The starting design is a 71-residue minibinder modelled against ribosomal-protein-S18p-alanine acetyltransferase, with its first and third helices resting on a helical patch of the target.

Target sequence: MDEQADIDELHWWDLAEVADNDSAIFGPTAWTLSYYWAVRAQAGTVMFAARTPTSALAGWIVMSAAGGEADVMTIATTEEGRGQGIARRLLQAGVDWAAKTGAEAVHLEVDEHNEPALGLYRSFGFSEWGRRPDYYPGADAILMRFRP

Starting design: MKKTKKERLLEDLLRKFLEFAKDNLPPETIARFQKRFRAAKTLAEKYDILRRAQVEAGRVIAKKELGKRRR

Structure prediction before any mutation:
């Protein structure tokens, strides 16, 4: 347990480390470094990272906002960040950012079998509003929404 | 004369940018950036050139990556 993790906006120079961790966590479905650069370049996006006091990457979140709506595009925690509430803190940072842009809702899609993520989102206050069949290999996406 | 913190940071950022660029941008684009960067007279000018370069790199890559993923 380490209450000292800091959450700050990601910079372009952090993206290589993020992409390496993304690959380690998600394997074949990981976002590439070039995709991170592309997403970061888009209007209405923000990225936050959590880091330990020794500067080890603990997790990150990517948000987008357009047309009064926001999306959690991806969120992840590293092994270093597990068990410390990092995902919830990142989600809070993303939702706070979305509210500042004037977003009426924050949306996400999550694998129906991802029980830890579903638990996090529900406890945060996200509600299911739909499903996309076979969106993931062998699984539906549950569509969830939070109204700030 | 020893390097300032700002000079050391610039060198680190330059290295990181070039590491990304070698695999993701055309060689002629990289060469043009390096020529401009070397020709700059002040530290402030070098920071501005790098700032503009990473913004432009993001635009180039977004056009390539996101255009492919859209419909």
């Amino acid at each position: 347990m380490d209450e000292q993790a800091d959450i700050d906006e990601l910079h372009w120079w952090d993206l290589a480390e993020v992409a390496d961790n993304d690959s380690a966590i998600f394997g074949p479905t990981a976002w590439t470094l070039s995709y991170y650069w592309a997403v970061r370049a888009q209007a209405g996006t923000v990225m936050f990272a959590a880091r330990t006091p020794t500067s080890a990457l603990a997790g990150w979140i990517v948000m987008s906002a357009a047309g009064g709506e926001a999306d959690v595009m991806t969120i992840a925690t590293t092994e270093e960040g597990r068990g410390q509430g990092i995902a919830r803190r990142l989600l809070q940072a993303g939702v706070d950012w979305a509210a500042k842009t004037g977003a009426e809702a924050v949306h996400l899609e999550v694998d129906e079998h991802n029980e830890p993520a579903l638990g996090l989102y529900r406890s945060f206050g996200f509600s299911e509003w739909g499903r996309r069949p076979d969106y993931y290999p062998g699984a539906d996406a549950i569509l969830m929404r939070f109204r700030p | 004369m020893k390097k300032t913190k700002k000079e050391r940071l610039l060198e680190d950022l330059l290295r990181k940018f070039l590491e990304f660029a070698k695999d993701n941008l055309p060689p002629e684009t990289i060469a043009r950036f390096q020529k401009r960067f070397r020709a700059a007279k002040t530290l402030a000018e070098k920071y501005d050139i790098l700032r503009r370069a990473q913004v432009e790199a993001g635009r180039v890559i977004a056009k390539k990556e996101l255009g492919k993923r859209r419909r």

Binder L13, F17, F20, L50, Q54 and A57 gather around target W12, W13, L33 and W37. Binder I61, A62 and the tail loop follow target S34, Y35, A38 and Q42. All structures and binding outcomes here are computed, not measured, and may be mistaken. Each step alters the parent, the best binder so far.

## Step 1

Problem: Does V to F at position 55 make the binder less effective?

Solution: Yes, predicted binding is weaker. V55 has no steady target contact, and the variant cannot be placed reliably, so the contacts leave the decline unexplained.

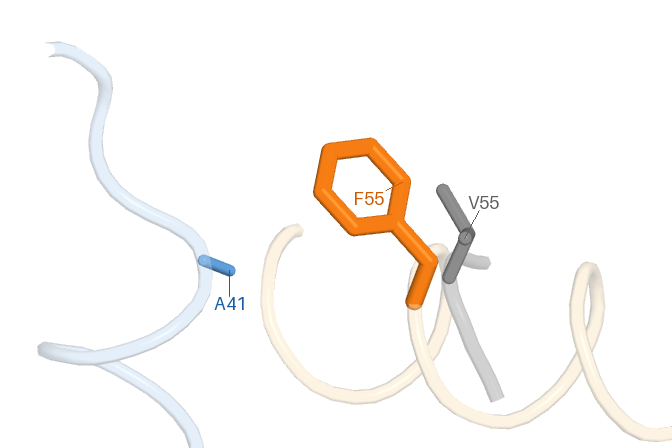
V to F at position 55 near target A41, with the old side chain gray, the new one orange and target residues blue. Each close-up shows one of several predicted models, with close polar atoms joined by dashes; the text counts only contacts that most of the models share.

## Step 2

Problem: Does A to V at position 57 weaken the interaction?

Solution: Yes, the modelled interaction weakens. A57 rests against target W37, while the valine variant has no dependable placement. The branched side chain may crowd the ring.

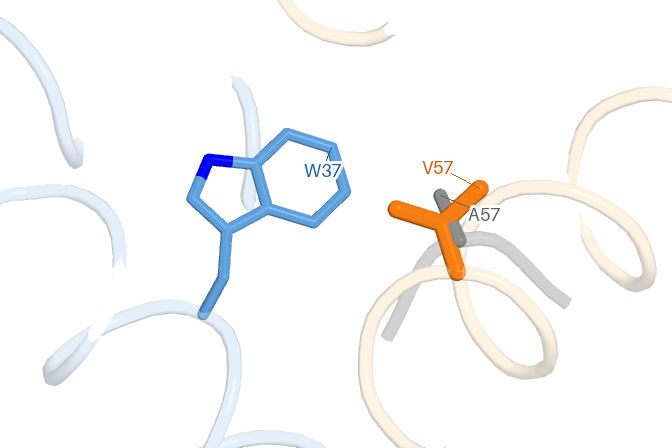
A to V at position 57 beside target W37.

## Step 3

Problem: A variant with F to Y at position 20, A to L at 62 and R to E at 70 binds about as well as the parent. True or false?

Solution: False; it is predicted to bind far worse. In the parent, F20 meets target L33 and W37, A62 meets target A38, and R70 has no regular partner. The variant's placement is uncertain, and no single substitution can be blamed.

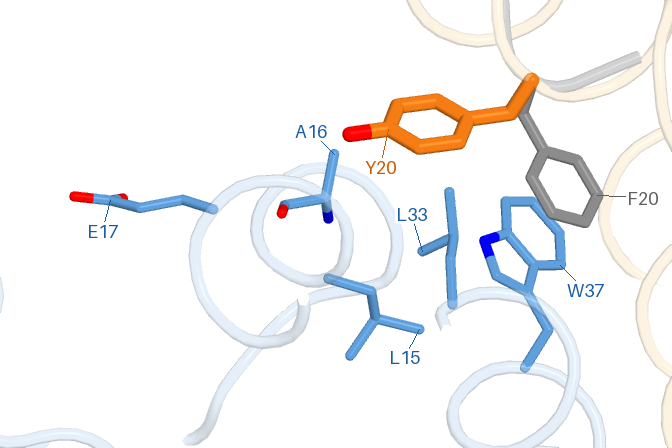
F to Y at position 20, overlaid on the parent's pose, near target L15, A16, L33 and W37.

## Step 4

Problem: Is the variant with Q to F at position 54 worse at binding than the parent?

Solution: Yes, far worse in the prediction. Q54 lies against target W12 and W37 and hydrogen-bonds to target R40. Phenylalanine is bulkier and lacks the polar amide, perhaps explaining why no convincing complex emerges.

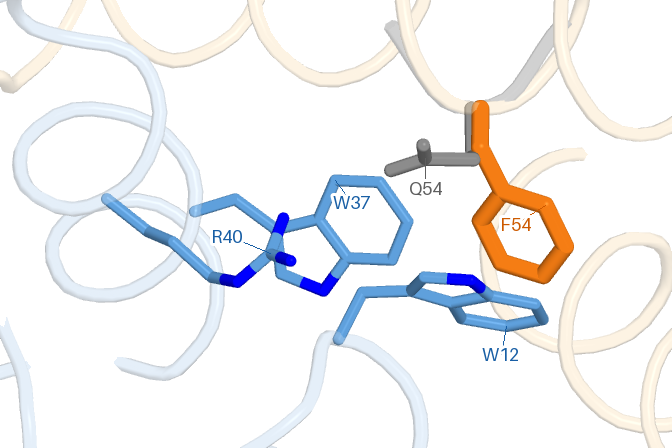
Q to F at position 54, overlaid on the parent's pose, with target W12, W37 and R40.

## Step 5

Problem: Is binding lost with F to M at position 20?

Solution: Yes, predicted binding declines sharply. F20 covers target L33 and W37, whereas the variant finds no reliable fit. Flexible methionine may support this patch poorly.

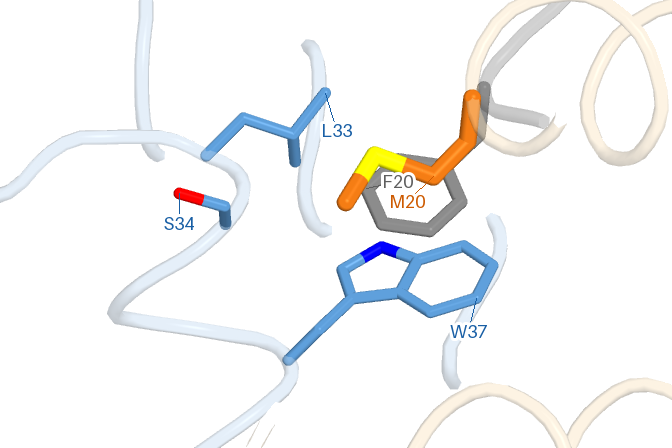
F to M at position 20 with target L33, S34 and W37.

## Step 6

Problem: Does F to I at position 20 make the binder less effective?

Solution: No, it is predicted to be more effective, and becomes the parent. I20 keeps target L33 and W37 and adds target S34. The binder shifts, bringing its Y47 and R51 onto target W12 as its F17 leaves that ring. Hydrogen bonds from binder Q54 to target R40 and binder E65 to target S34 disappear. Compact, branched isoleucine may let the helices seat better.

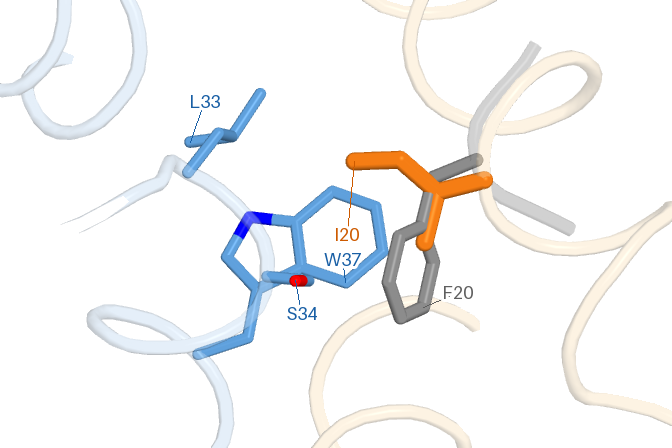
F to I at position 20, the old binder overlaid on the new pose, with target L33, S34 and W37.

## Step 7

Problem: Does R to N at position 71 weaken the interaction?

Solution: Yes, the computed interaction is weaker. R71 only grazes target T74, E109 and Y136, and N71 holds no lasting contact. Those faint touches may be worth something in this parent.

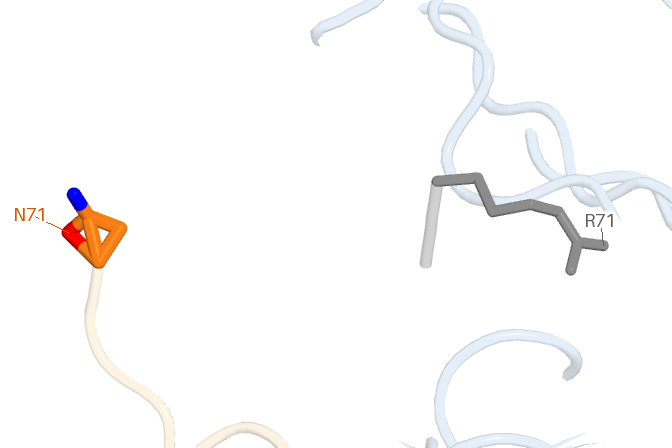
R to N at position 71, the old binder overlaid on the new pose.

## Step 8

Problem: With A to S at position 62, variant and parent bind about equally. True or false?

Solution: False; predicted binding is far worse. Both residues sit against target A38, so the contacts do not explain the drop. A hydroxyl may be costly to bury against that methyl group.

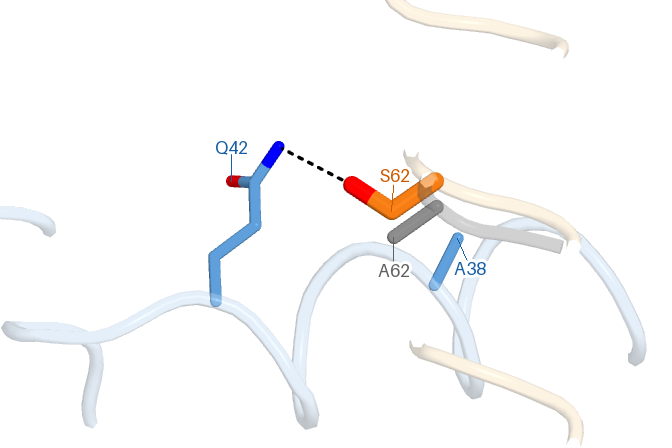
A to S at position 62 with target A38 and Q42.

## Step 9

Problem: Is the variant with R to G at position 51 worse at binding than the parent?

Solution: No, it is predicted to be better, and G51 is carried forward. R51 leans on target W12, which glycine only brushes, but binder Q54 gains a hydrogen bond to target W37. Removing the long, charged side chain may let its neighbours settle around the tryptophans.

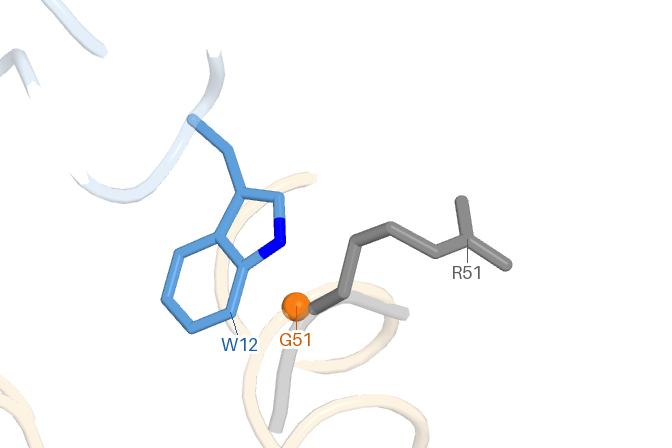
R to G at position 51 beside target W12.

## Step 10

Problem: Is binding lost with L to F at position 13?

Solution: Yes, modelled binding falls steeply. Both side chains contact target W12 and W13, so no lost partner accounts for it. The larger, flat ring may fit them less well.

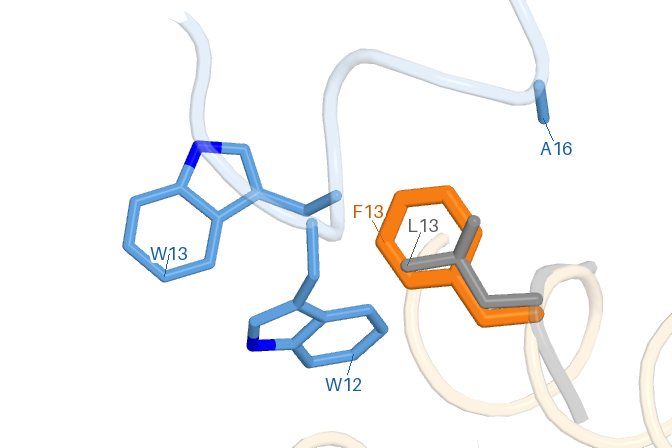
L to F at position 13 with target W12, W13 and A16.

## Step 11

Problem: Do K to R at position 16, I to V at 20 and Q to M at 54 make the binder less effective?

Solution: Yes, far less effective in the prediction. In the parent, K16 forms a salt bridge with target D20, I20 covers target L33, S34 and W37, and Q54 hydrogen-bonds to target W37 and the target W12 backbone. Methionine cannot replace those hydrogen bonds, but the variant's structure is uncertain and the substitutions cannot be judged separately.

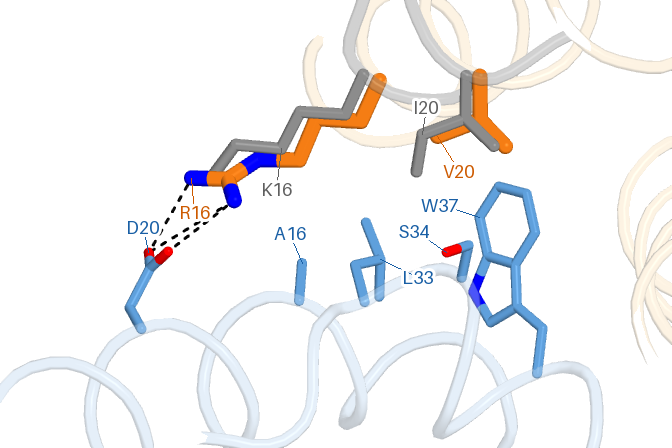
K to R at position 16 and I to V at 20, with target A16, D20, L33, S34 and W37.

## Step 12

Problem: Does G to K at position 51 weaken the interaction?

Solution: Yes, the predicted interaction weakens greatly. K51 loses glycine's light touch on target W12, and binder Q54 loses its hydrogen bond to target W37. That bond is also absent with arginine here, suggesting that long, positive side chains disturb the local fit.

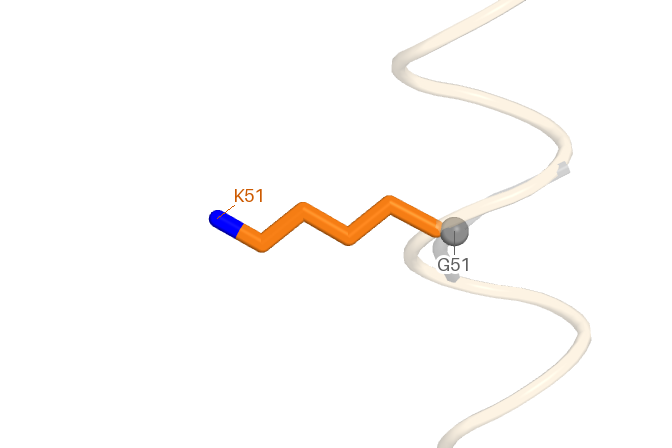
G to K at position 51, the old binder overlaid on the new pose.

## Step 13

Problem: Q to W at position 54 leaves binding about equal to the parent's. True or false?

Solution: False; the variant is expected to bind far worse. Q54 both nestles against and hydrogen-bonds to target W12 and W37, while the variant has no trustworthy placement. Like phenylalanine, tryptophan probably brings too much bulk.

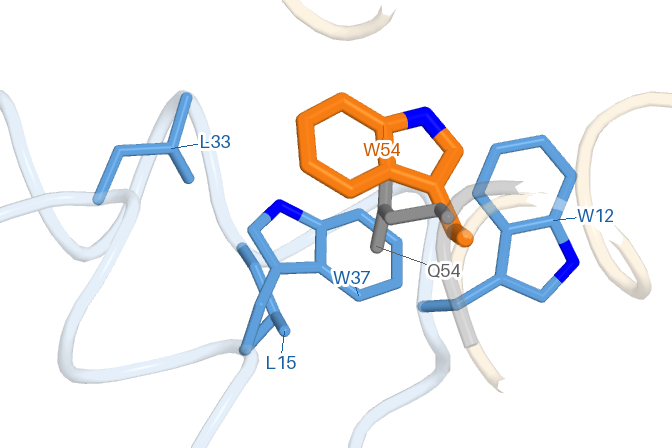
Q to W at position 54 with target W12, L15, L33 and W37.

## Step 14

Problem: Is the variant with V to F at position 55, L to P at 66 and R to N at 71 worse at binding than the parent?

Solution: No, it is predicted to be better, and all three are kept. F55 presses on target A41, which valine only skims. P66 gives up leucine's packing against target Y35, A38 and Q42, just brushing Y35. N71 trades arginine's contacts with target F26 and T74 for hydrogen bonds to the target V72 backbone and, through its own backbone, to target Y136.

Binder R69 gains a salt bridge with target D71, and binder R70 a backbone hydrogen bond with target M73, though binder Q54 loses its bond to target W37. F55 and N71 each fare worse alone in earlier parents, so the benefit seems to depend on context, perhaps on proline redirecting the tail.

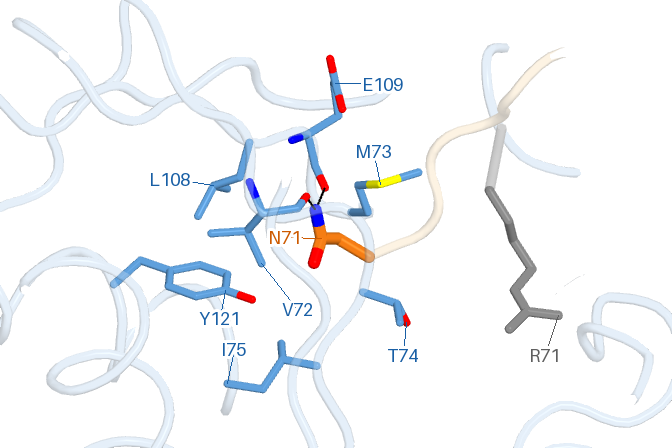
R to N at position 71, the old binder overlaid on the new pose, near target V72, M73, T74 and E109.

## Step 15

Problem: Is binding lost with I to V at position 61, R to Q at 69 and R to K at 70?

Solution: Yes, computed binding drops heavily. V61 keeps target A38 and adds target S34, but Q69 loses arginine's salt bridge to target D71 and its packing against target M73. K70 keeps the salt bridge to target D22 while dropping hydrogen bonds to the backbones of target T29 and M73. Binder Q54 regains its bond to target W37. The tail's losses are a plausible cause, though no substitution is tested alone.

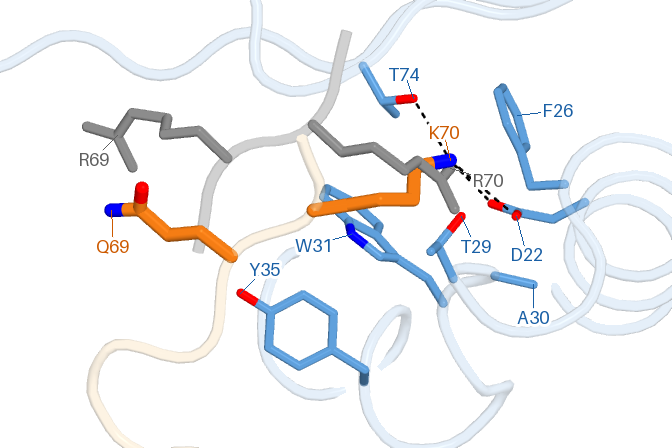
R to Q at position 69 and R to K at 70, near target D22, F26, W31, Y35 and T74.

## Step 16

Problem: Does E to V at position 65 make the binder less effective?

Solution: No, it is predicted to be about equally effective, and the parent stays. V65 sits against target Y35, which glutamate scarcely reaches, but the closer contact brings no clear benefit.

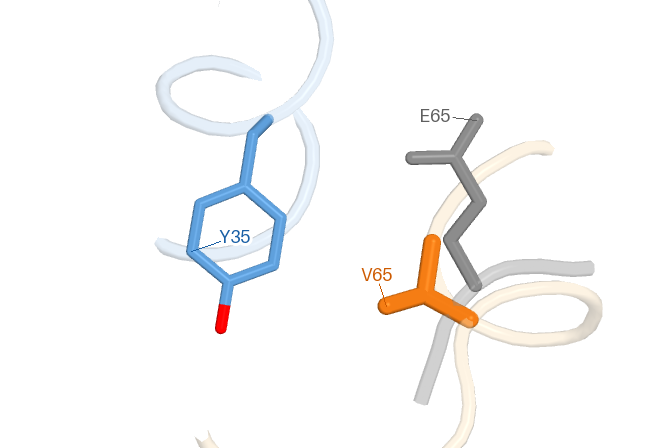
E to V at position 65 beside target Y35.

## Step 17

Problem: Do Q to M at position 54, G to A at 58 and I to A at 61 weaken the interaction?

Solution: Yes, the modelled interaction is much weaker. M54 still meets target W12 and W37 but lacks the hydrogen bond to the W12 backbone. A58 packs more firmly than glycine against target W37 and A38, while A61 loses target A38. Despite new contacts elsewhere, binder F17 and A57 leave target W37, and binder I20 leaves target L33. Together, the substitutions may unseat the helices.

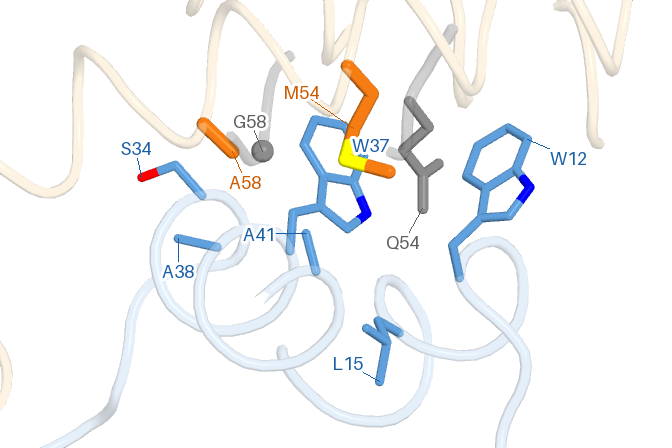
Q to M at position 54 and G to A at 58, near target W12, W37, A38 and A41.

## Step 18

Problem: A variant with R to L at position 59, I to S at 61 and A to F at 62 binds about as well as the parent. True or false?

Solution: False; predicted binding is far worse. In the parent, R59 rests on target A41, and I61 and A62 on target A38. The variant has no reliable placement. Serine may remove nonpolar packing and phenylalanine may crowd the surface, but the three effects cannot be separated.

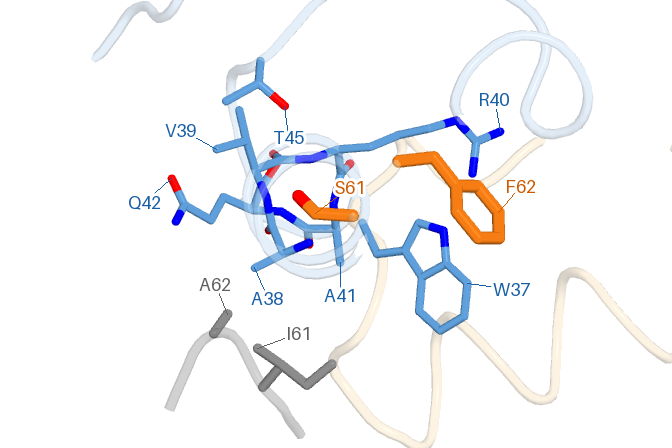
I to S at position 61 and A to F at 62, overlaid on the parent's pose, near target W37, A38, A41 and Q42.

## The best design and what the target favors

The variant from step 14 ranks highest, with predicted binding far better than the start's. It carries F to I at position 20, R to G at 51, V to F at 55, L to P at 66 and R to N at 71.

Final design: MKKTKKERLLEDLLRKFLEIAKDNLPPETIARFQKRFRAAKTLAEKYDILGRAQFEAGRVIAKKEPGKRRN

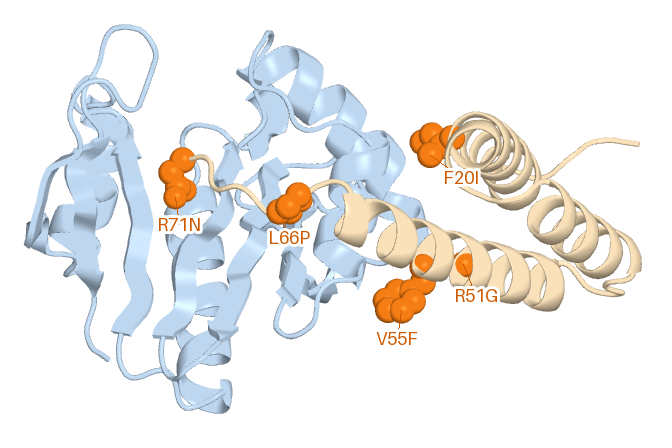
The final complex, with the target pale blue, the binder pale orange and side chains that differ from the start as orange spheres.

The predictions favor closely fitted side chains around target W12, W13, L33 and W37: leucine at binder position 13, isoleucine at 20, glycine at 51 and alanine at 57. At binder position 54 they favor glutamine, which combines packing with hydrogen bonding. Against target A38, they favor small, nonpolar alanine at binder position 62 and, less certainly, isoleucine at 61.

In the tail, the favored arrangement follows binder P66, with R69 pairing with target D71, R70 with target D22, and N71 bonding to the target V72 backbone, though this evidence comes from combined substitutions. Binder position 65 accepts glutamate or valine.

The predictions argue against giving the binder aromatic bulk at 13 or 54, methionine at 20, a long positive side chain at 51, valine at 57 or serine at 62.